An arginine on a strand of bS16, a protein of the bacterial small ribosomal subunit, sits where both chains of this antibody Fv meet their target. Around it lie more arginines, exposed hydrophobic side chains and a loop bearing an aspartate, while a helix presents a tryptophan elsewhere in the site. All structures and binding effects here are computed rather than measured, and may be mistaken.

Target: MSVKIRLARRGAKKKPFYRIVAADVESPRDGKFLESVGTYDPMVEPAAIILNEERIRYWMGEGATPTTTVKSILKKQGFSSNPA

Starting design: VH: EVQLVESGGGLVQPGGSLRLSCAASGFTVSIADMNWVRQAPGKGLEWVGEIKSKYKSSTTHYAESVKGRFTISRDDSKNSLYLQMNSLKTEDTAVYYCARFMDEYSDDGGPHLNGAPWGQGTTVTVSS VL: DIVMTQTPLSLSVTPGQPASISCKSSQSVDDFIGIIKLNWVLQKPGQSPQRLIYEASYRSSGVPDRFSGSGSGTDFTLKISRVEAEDVGVYYCMQDKDLTTFGQGTKLEIK

In silico complex, binder last:
Amino acid sequence: MSVKIRLARRGAKKKPFYRIVAADVESPRDGKFLESVGTYDPMVEPAAIILNEERIRYWMGEGATPTTTVKSILKKQGFSSNPA
Amino acid sequence: EVQLVESGGGLVQPGGSLRLSCAASGFTVSIADMNWVRQAPGKGLEWVGEIKSKYKSSTTHYAESVKGRFTISRDDSKNSLYLQMNSLKTEDTAVYYCARFMDEYSDDGGPHLNGAPWGQGTTVTVSS
Amino acid sequence: DIVMTQTPLSLSVTPGQPASISCKSSQSVDDFIGIIKLNWVLQKPGQSPQRLIYEASYRSSGVPDRFSGSGSGTDFTLKISRVEAEDVGVYYCMQDKDLTTFGQGTKLEIK
Repeated sequence: MSVKIRLARRGAKKKPFYRIVAADVESPRDGKFLESVGTYDPMVEPAAIILNEERIRYWMGEGATPTTTVKSILKKQGFSSNPA
Repeated sequence: EVQLVESGGGLVQPGGSLRLSCAASGFTVSIADMNWVRQAPGKGLEWVGEIKSKYKSSTTHYAESVKGRFTISRDDSKNSLYLQMNSLKTEDTAVYYCARFMDEYSDDGGPHLNGAPWGQGTTVTVSS
Repeated sequence: DIVMTQTPLSLSVTPGQPASISCKSSQSVDDFIGIIKLNWVLQKPGQSPQRLIYEASYRSSGVPDRFSGSGSGTDFTLKISRVEAEDVGVYYCMQDKDLTTFGQGTKLEIK
């Protein structure tokens, strides 16, 4: 099973608010995600980002890879895979 | 098609035991957080407990009214959820549902498939 | 436990007229990442419950657009813009932020 950490959009096109989710790459048609691990609100200034860093580290430790967009979010937030 | 089917309800005396089953189809039960909810005759809905997905270590939690008496388990090979009920009391008389409370999301903003199924329920009667 | 309080507990509505149900929680139902863990559930007569609204304001798949949810903090509202005969049943608000708890239910009837 291949897992990505990616954005998932809530249903309204005019109000972009994203979940950051761990999801099975091979089952995208089911709309399934395995766990919500953060939120991203680009409609506020500065953009609001909240991470569940413990769960993100868990998934990355299990081999999950973030998408390009999520990598950017993690970098902006100063996320470290190996906290002190 | 996503379905949950409960079974195992019946008549039992106070102090007795009963095991409910919930067979899932159309999704893998071990990757979802699963719940038991009950409804006493003429009353509202009451949460009984949960088992978290295997990715959350299958952790269980229970309502205070059943803690220590009820145990939730999952058999991944049968894609099934169970509720073991011990030391039953007359106030445990209810219809018991299994349910998944999964949120609906789509990458492209389109509609998701069914994310929050409930079973049809199974009736437990605890009576002398 | 987070206590969920619904008002009214009973509604009798003429078909075509609006209906509104209030739900108040004893504490915030936002989870720590900012998701509002507030749901609305309908149980039609003789049927299993079904989810109408999740995250306070998002309709589940297949739910007609005459249903809308709103609110934030501890105050939430379900509105039906034009009640139809098929809308009869008991409506519950439900939180799943800290364990799960339900409101008492609001019985909607057609008069």

Numbering runs sequentially along each chain and follows no antibody scheme. Binder residues are marked VH or VL, and all others, including that arginine, Arg19, belong to the target. Each trial modifies the incumbent, the best design so far.

The first trial puts aspartate in place of VH Ile31, which rests against Leu34, and tyrosine in place of VH Leu113, which meets Asp30. If these substitutions go ahead, the incumbent is predicted to be roughly matched as a binder, so it stays. The aspartate still reaches Leu34, the tyrosine lies against Gly31 and Lys32, and VH Asp107 loses its salt bridge to Arg6. Gains and losses may cancel.

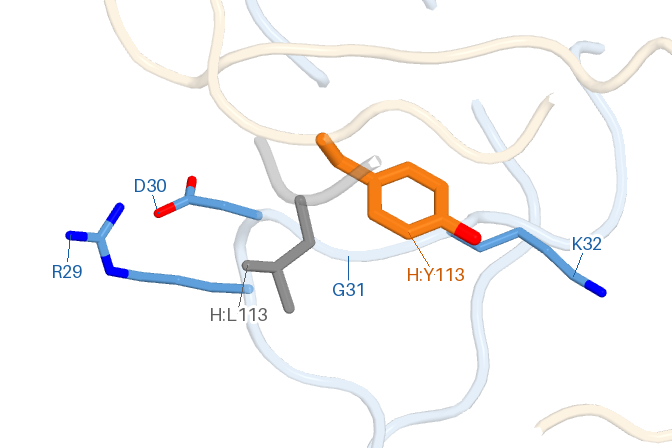
Tyrosine in place of VH Leu113 near Asp30, Gly31 and Lys32, with the old side chain gray, the new one orange and target residues blue. The close-ups each come from a single predicted structure, whose polar contacts are dashed; the discussion ignores those that don't recur across predictions.

Next come threonine in place of VH Met102, which grazes Phe33, and glutamine in place of VL Glu55, which forms salt bridges with Arg10 and Arg19. According to the prediction, this variant binds far worse than the incumbent. No reliable pose emerges. Removing the charge that pairs with both arginines is the likely cause, though the threonine may contribute.

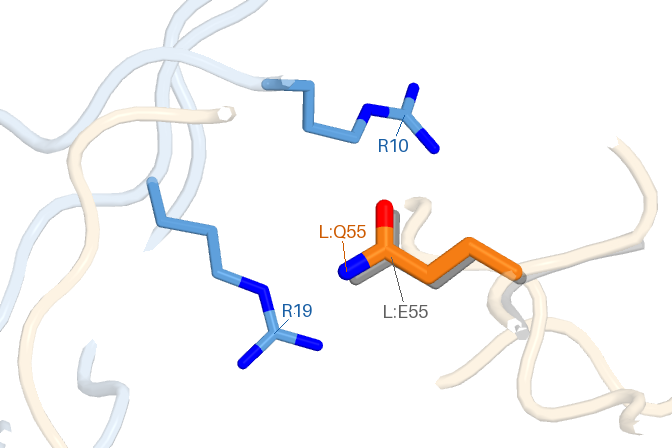
Glutamine in place of VL Glu55, overlaid on the incumbent's pose beside Arg10 and Arg19.

In CDR-L1, a trial sets glutamate in place of VL Phe32, which leans on Asn52, and aspartate in place of VL Ile35, which touches Arg19 and Thr39. As I read the prediction, the pair is a large loss for binding. The variant cannot be placed with confidence. Despite the nearby arginine, a short carboxylate may be a poor replacement for isoleucine's nonpolar surface, but the two effects are not separated here.

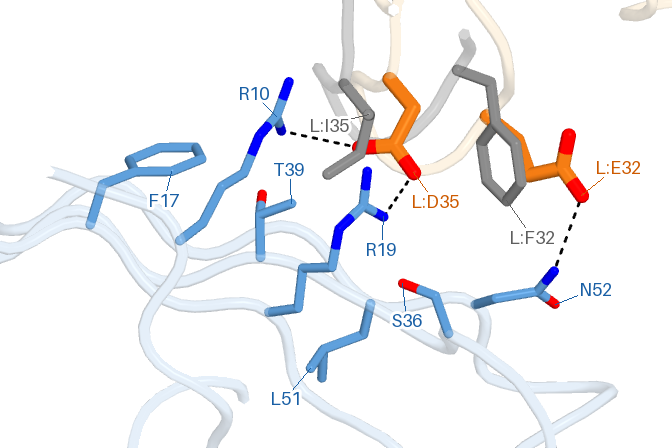
Aspartate in place of VL Ile35 and glutamate in place of VL Phe32, with Arg19, Thr39 and Asn52.

Another pairing has aspartate in place of VH Met102, at the fringe of Phe33, and leucine in place of VL Ile35, against Arg19 and Thr39. It seems that these substitutions are inconsequential for predicted binding, and neither is kept. The aspartate meets Lys32, and the leucine preserves the isoleucine's contacts, suggesting that either branched hydrophobic side chain can serve there.

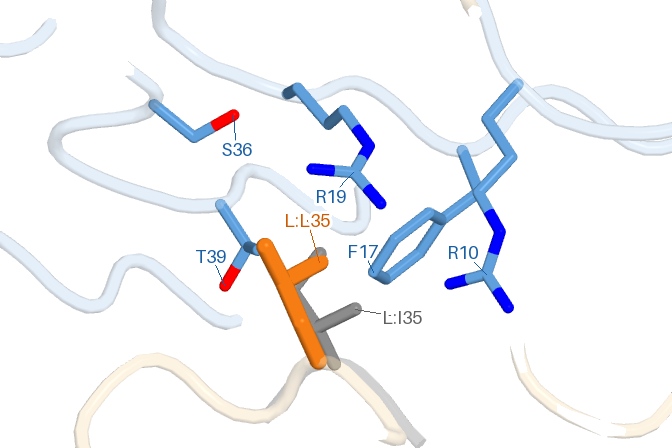
Leucine in place of VL Ile35, beside Arg19 and Thr39.

A single change is made in CDR-H3: threonine in place of VH Asn114, which has no consistent contact with the target. The computed outcome is essentially no change, and the incumbent stands. Threonine finds no steady partner either. The salt bridge from VH Asp107 to Arg6 again disappears without evident cost, so it probably contributes little.

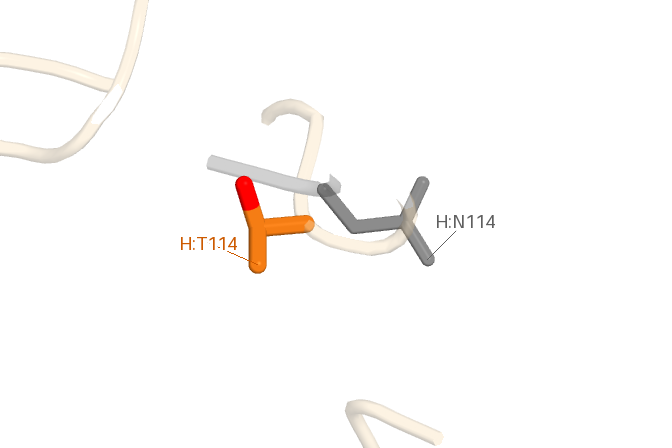
Threonine in place of VH Asn114, with no target residue close enough to draw.

The next trial combines glycine in place of VH Pro111, which makes no lasting target contact, with glutamate in place of VL Phe32, the neighbor of Asn52. If both go ahead, the incumbent is expected to be outperformed, and this variant takes over. The glutamate hydrogen-bonds to Asn52, VL Ile33 gains contact with the same residue, and the glycine remains unengaged. A polar partner may suit the asparagine's amide, or glycine may relax CDR-H3; neither can be credited alone. The result also casts suspicion on the aspartate in the earlier CDR-L1 pair.

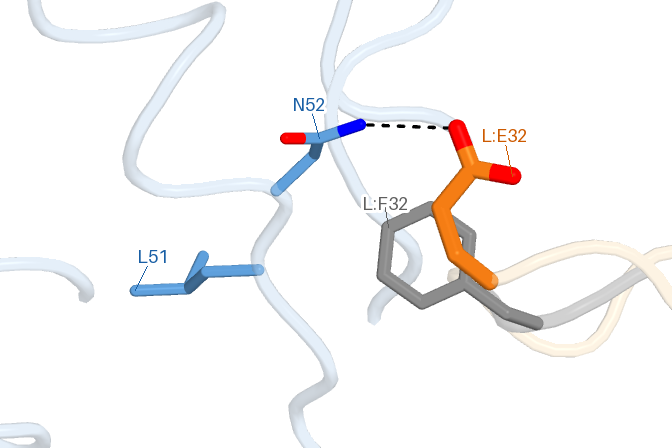
Glutamate in place of VL Phe32, beside Leu51 and Asn52.

CDR-L2 then receives tryptophan in place of VL Glu55, the partner of Arg10 and Arg19, and asparagine in place of VL Tyr58, which lies against Arg10 and Gly11. The prediction has this variant binding far worse than the incumbent. Its pose is too uncertain to read. A bulky neutral ring cannot replace the salt bridges, and losing the tyrosine may leave Arg10 with still less support.

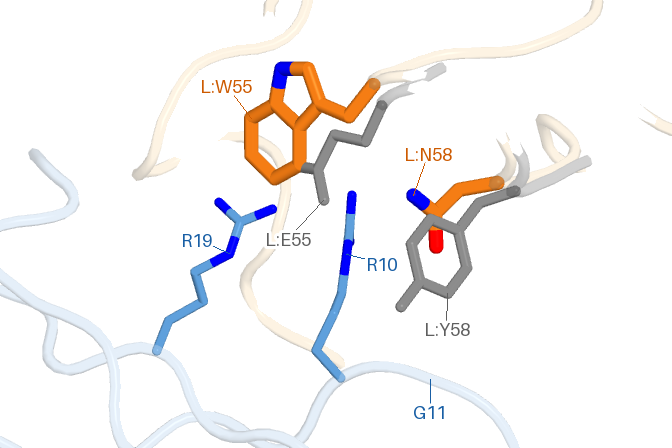
Tryptophan in place of VL Glu55 and asparagine in place of VL Tyr58, overlaid on the incumbent's pose with Arg10, Gly11 and Arg19.

Methionine is tried in place of VL Ile33, which nestles against the strand from Ser36 to Thr39, touches Ile50 and Asn52, and makes a backbone hydrogen bond to Thr39. The way I see it, this is a loss for modelled binding. The hydrogen bond survives, but packing against Thr39 and Asn52 does not. A flexible, unbranched chain probably fits this surface less snugly.

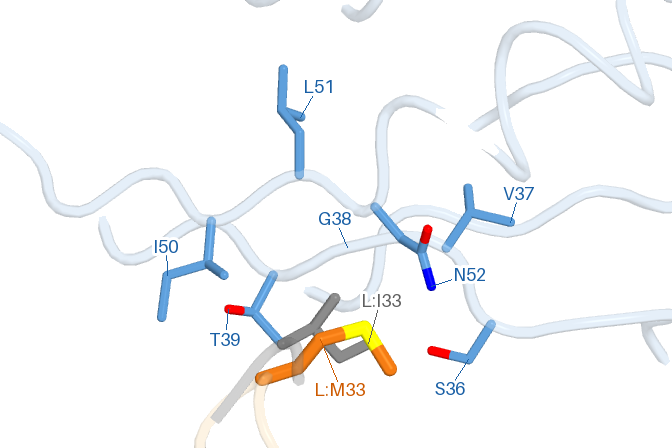
Methionine in place of VL Ile33, among Ser36 to Thr39, Ile50 and Asn52.

The following trial puts valine in place of VH Tyr55 and lysine in place of VL Tyr54. The VH tyrosine contacts Met1, Leu34 and Trp59 and has a backbone hydrogen bond to target Arg55, while the VL tyrosine, a framework residue, rests on Arg10. It seems from the computation that the pair is unfavorable to binding. Valine retains Trp59 and the hydrogen bond but loses Met1 and Leu34, and lysine brings a positive charge close to Arg10. Reduced packing and repulsion could both matter.

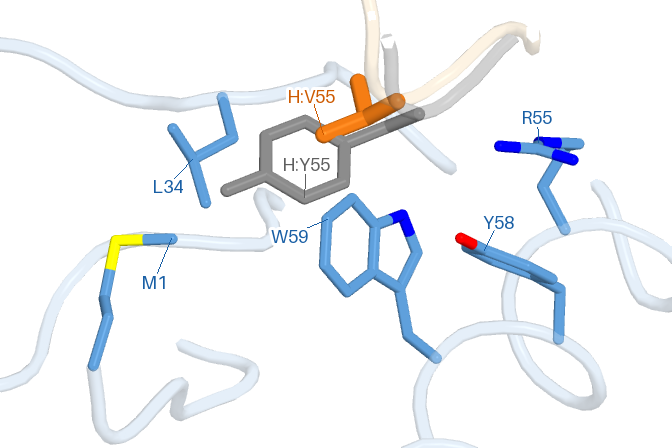
Valine in place of VH Tyr55, near target Met1, Leu34, Arg55 and Trp59.

One hydroxyl is removed from CDR-H3, with phenylalanine in place of VH Tyr105, which in the incumbent touches Ala8 and Phe33. The predicted outcome is no appreciable change, so tyrosine stays. The new ring lies against Arg10, Arg19 and Phe33, and VL Glu55 adds packing with Arg10. The hydroxyl appears dispensable in this setting.

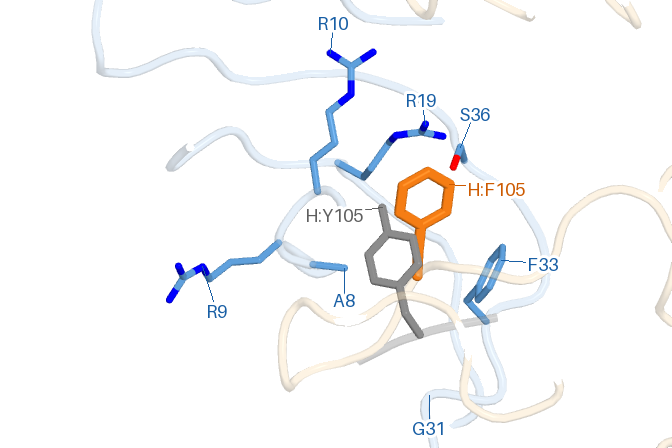
Phenylalanine in place of VH Tyr105, with Ala8, Arg10, Arg19 and Phe33.

Back in CDR-L1, arginine goes in place of VL Ile33, which covers Ser36 to Thr39, Ile50 and Asn52. If this substitution goes ahead, the incumbent is predicted to remain by far the better binder. No dependable complex is obtained. A long, charged side chain is probably hard to accommodate where the compact isoleucine fits closely.

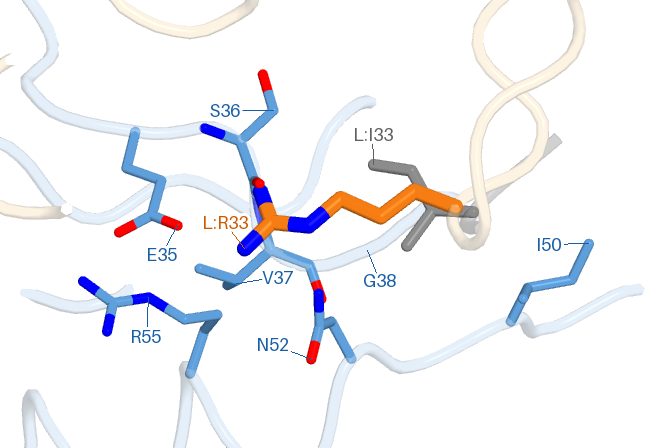
Arginine in place of VL Ile33, overlaid on the incumbent's pose near Ser36, Val37, Gly38 and Ile50.

Proline in place of VH Asp103, by now only brushing Phe33, is paired with threonine in place of VH Asn114, which skims Asp30 and Lys32. According to the prediction, this variant binds better, and it becomes the incumbent. The pose shifts, with proline against Arg19 and threonine just reaching Asp30. VH Arg100 gains a salt bridge to Asp30, VH Val2 meets that same aspartate, and VH Ile31 reaches Gly31. Since threonine alone is neutral in the starting design, proline may be stiffening the loop in a useful shape, although the two could act together.

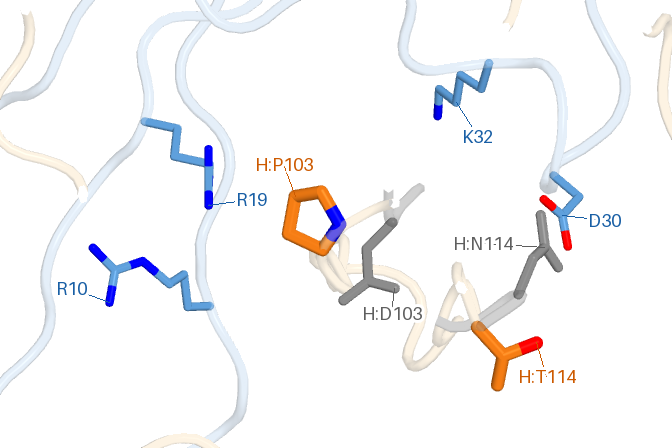
Proline in place of VH Asp103 and threonine in place of VH Asn114, with Arg10, Arg19, Asp30 and Lys32.

A further trial has glutamine in place of VH Arg100, the charge partner of Asp30, and asparagine in place of VL Ile33, still seated along Ser36 to Thr39, Ile50 and Asn52. I read this as a loss for predicted binding. Glutamine has no stable contact, while asparagine hydrogen-bonds to Ser36, Thr39 and Asn52 but keeps packing only with Val37. VH Val2 leaves Asp30, VH Ile31 leaves Gly31, and VL Glu32 loses its bond to Asn52, though VH Asp107 regains Arg6. The new polar contacts apparently do not repay the lost packing and the Asp30 salt bridge.

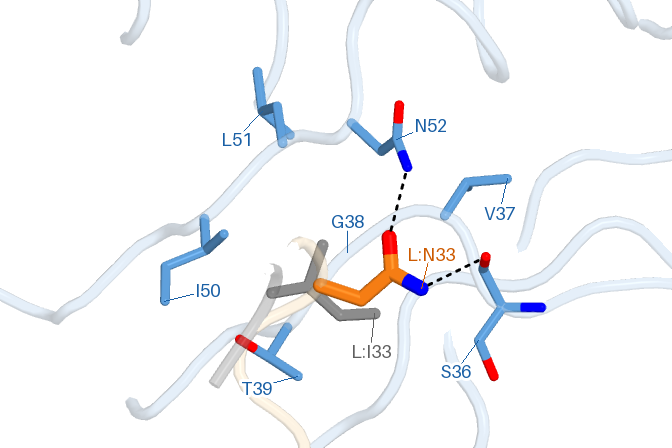
Asparagine in place of VL Ile33, beside Ser36, Val37, Thr39 and Asn52.

Arginine is then set in place of VH Tyr55, which contacts target Leu34, Trp59 and Arg55, along with histidine in place of VL Glu55, which bridges Arg10 and Arg19. The combination seems strongly unfavorable to computed binding. It yields no trustworthy pose. Plausibly, the mostly neutral histidine gives up the salt bridges while the new arginine is repelled by target Arg55.

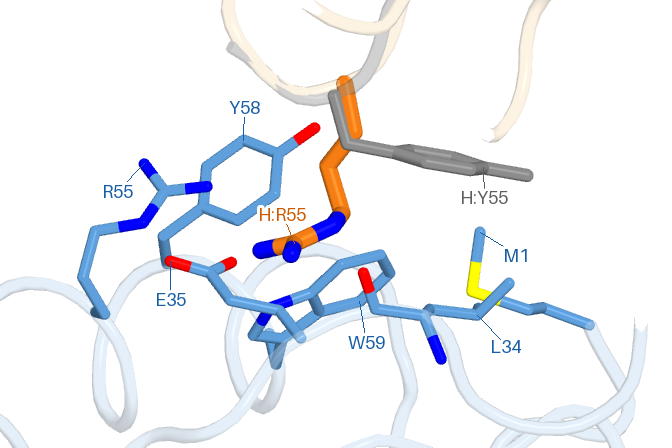
Arginine in place of VH Tyr55, overlaid on the incumbent's pose with target Leu34, Arg55 and Trp59.

Two changes are made to VH: isoleucine in place of VH Tyr55, with its contacts to target Leu34, Trp59 and Arg55, and asparagine in place of VH Gly111, which scarcely reaches Arg29. The predicted outcome is a steep decline. Isoleucine holds only Trp59, asparagine grazes Arg6 and Gly31, and VH Lys56 loses Glu35. Like valine, isoleucine may be too short to span the patch, and the loop may also miss glycine's flexibility.

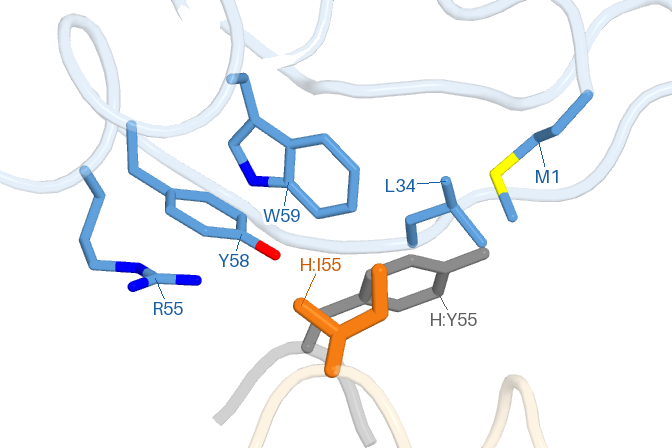
Isoleucine in place of VH Tyr55, near target Leu34, Arg55 and Trp59.

Leucine is tried in place of VH Tyr105, which now lies against Ala8, Arg19, Val21 and Phe33 and hydrogen-bonds to Ser36. If this goes ahead, the incumbent is predicted to be outperformed, so leucine is kept. It contacts Arg10, Arg19 and Phe33. The smaller side chain may fit better against the arginines' aliphatic stems, but phenylalanine reaches the same residues in an earlier incumbent without benefit, so contacts alone do not explain the gain.

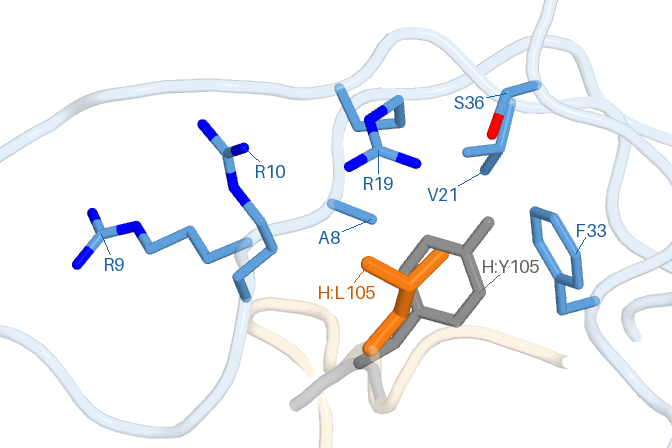
Leucine in place of VH Tyr105, with Arg10, Arg19, Val21 and Phe33.

This variant is the best of the series and is predicted to bind far better than the starting design, with moderate confidence in its modelled interface. It carries VH Pro103, VH Leu105, VH Gly111, VH Thr114 and VL Glu32.

Final design: VH: EVQLVESGGGLVQPGGSLRLSCAASGFTVSIADMNWVRQAPGKGLEWVGEIKSKYKSSTTHYAESVKGRFTISRDDSKNSLYLQMNSLKTEDTAVYYCARFMPELSDDGGGHLTGAPWGQGTTVTVSS VL: DIVMTQTPLSLSVTPGQPASISCKSSQSVDDEIGIIKLNWVLQKPGQSPQRLIYEASYRSSGVPDRFSGSGSGTDFTLKISRVEAEDVGVYYCMQDKDLTTFGQGTKLEIK

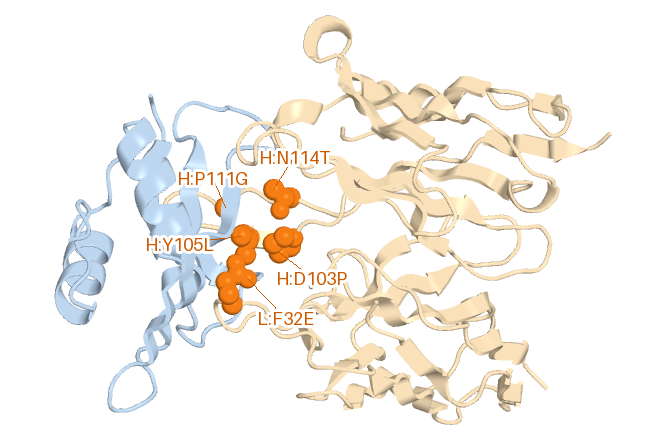
The whole final complex, with the target pale blue, the binder pale orange and side chains that differ from the start as orange spheres.

For this target, the predictions favor an acidic side chain at VL 55 to pair with Arg10 and Arg19, isoleucine at VL 33 against the Ser36 to Thr39 strand, and tyrosine at VH 55 spanning Leu34 and Trp59. Every replacement at these positions accompanies weaker predicted binding, although only VL 33 is tested alone. Around the arginines they favor uncharged packing, with leucine at VH 105, isoleucine or leucine at VL 35, and tyrosines retained at VL 54 and VL 58. Paired trials also support proline at VH 103, arginine at VH 100 facing Asp30, and a hydrogen-bonding glutamate at VL 32 together with glycine at VH 111.

The predictions argue against neutralizing VL 55, bringing positive charge next to Arg10 or target Arg55, shortening VH 55, and putting long or polar side chains at VL 33. Nor does a nearby arginine always call for an acid: at VL 35 and VH 103, the favored designs meet this basic surface with nonpolar side chains.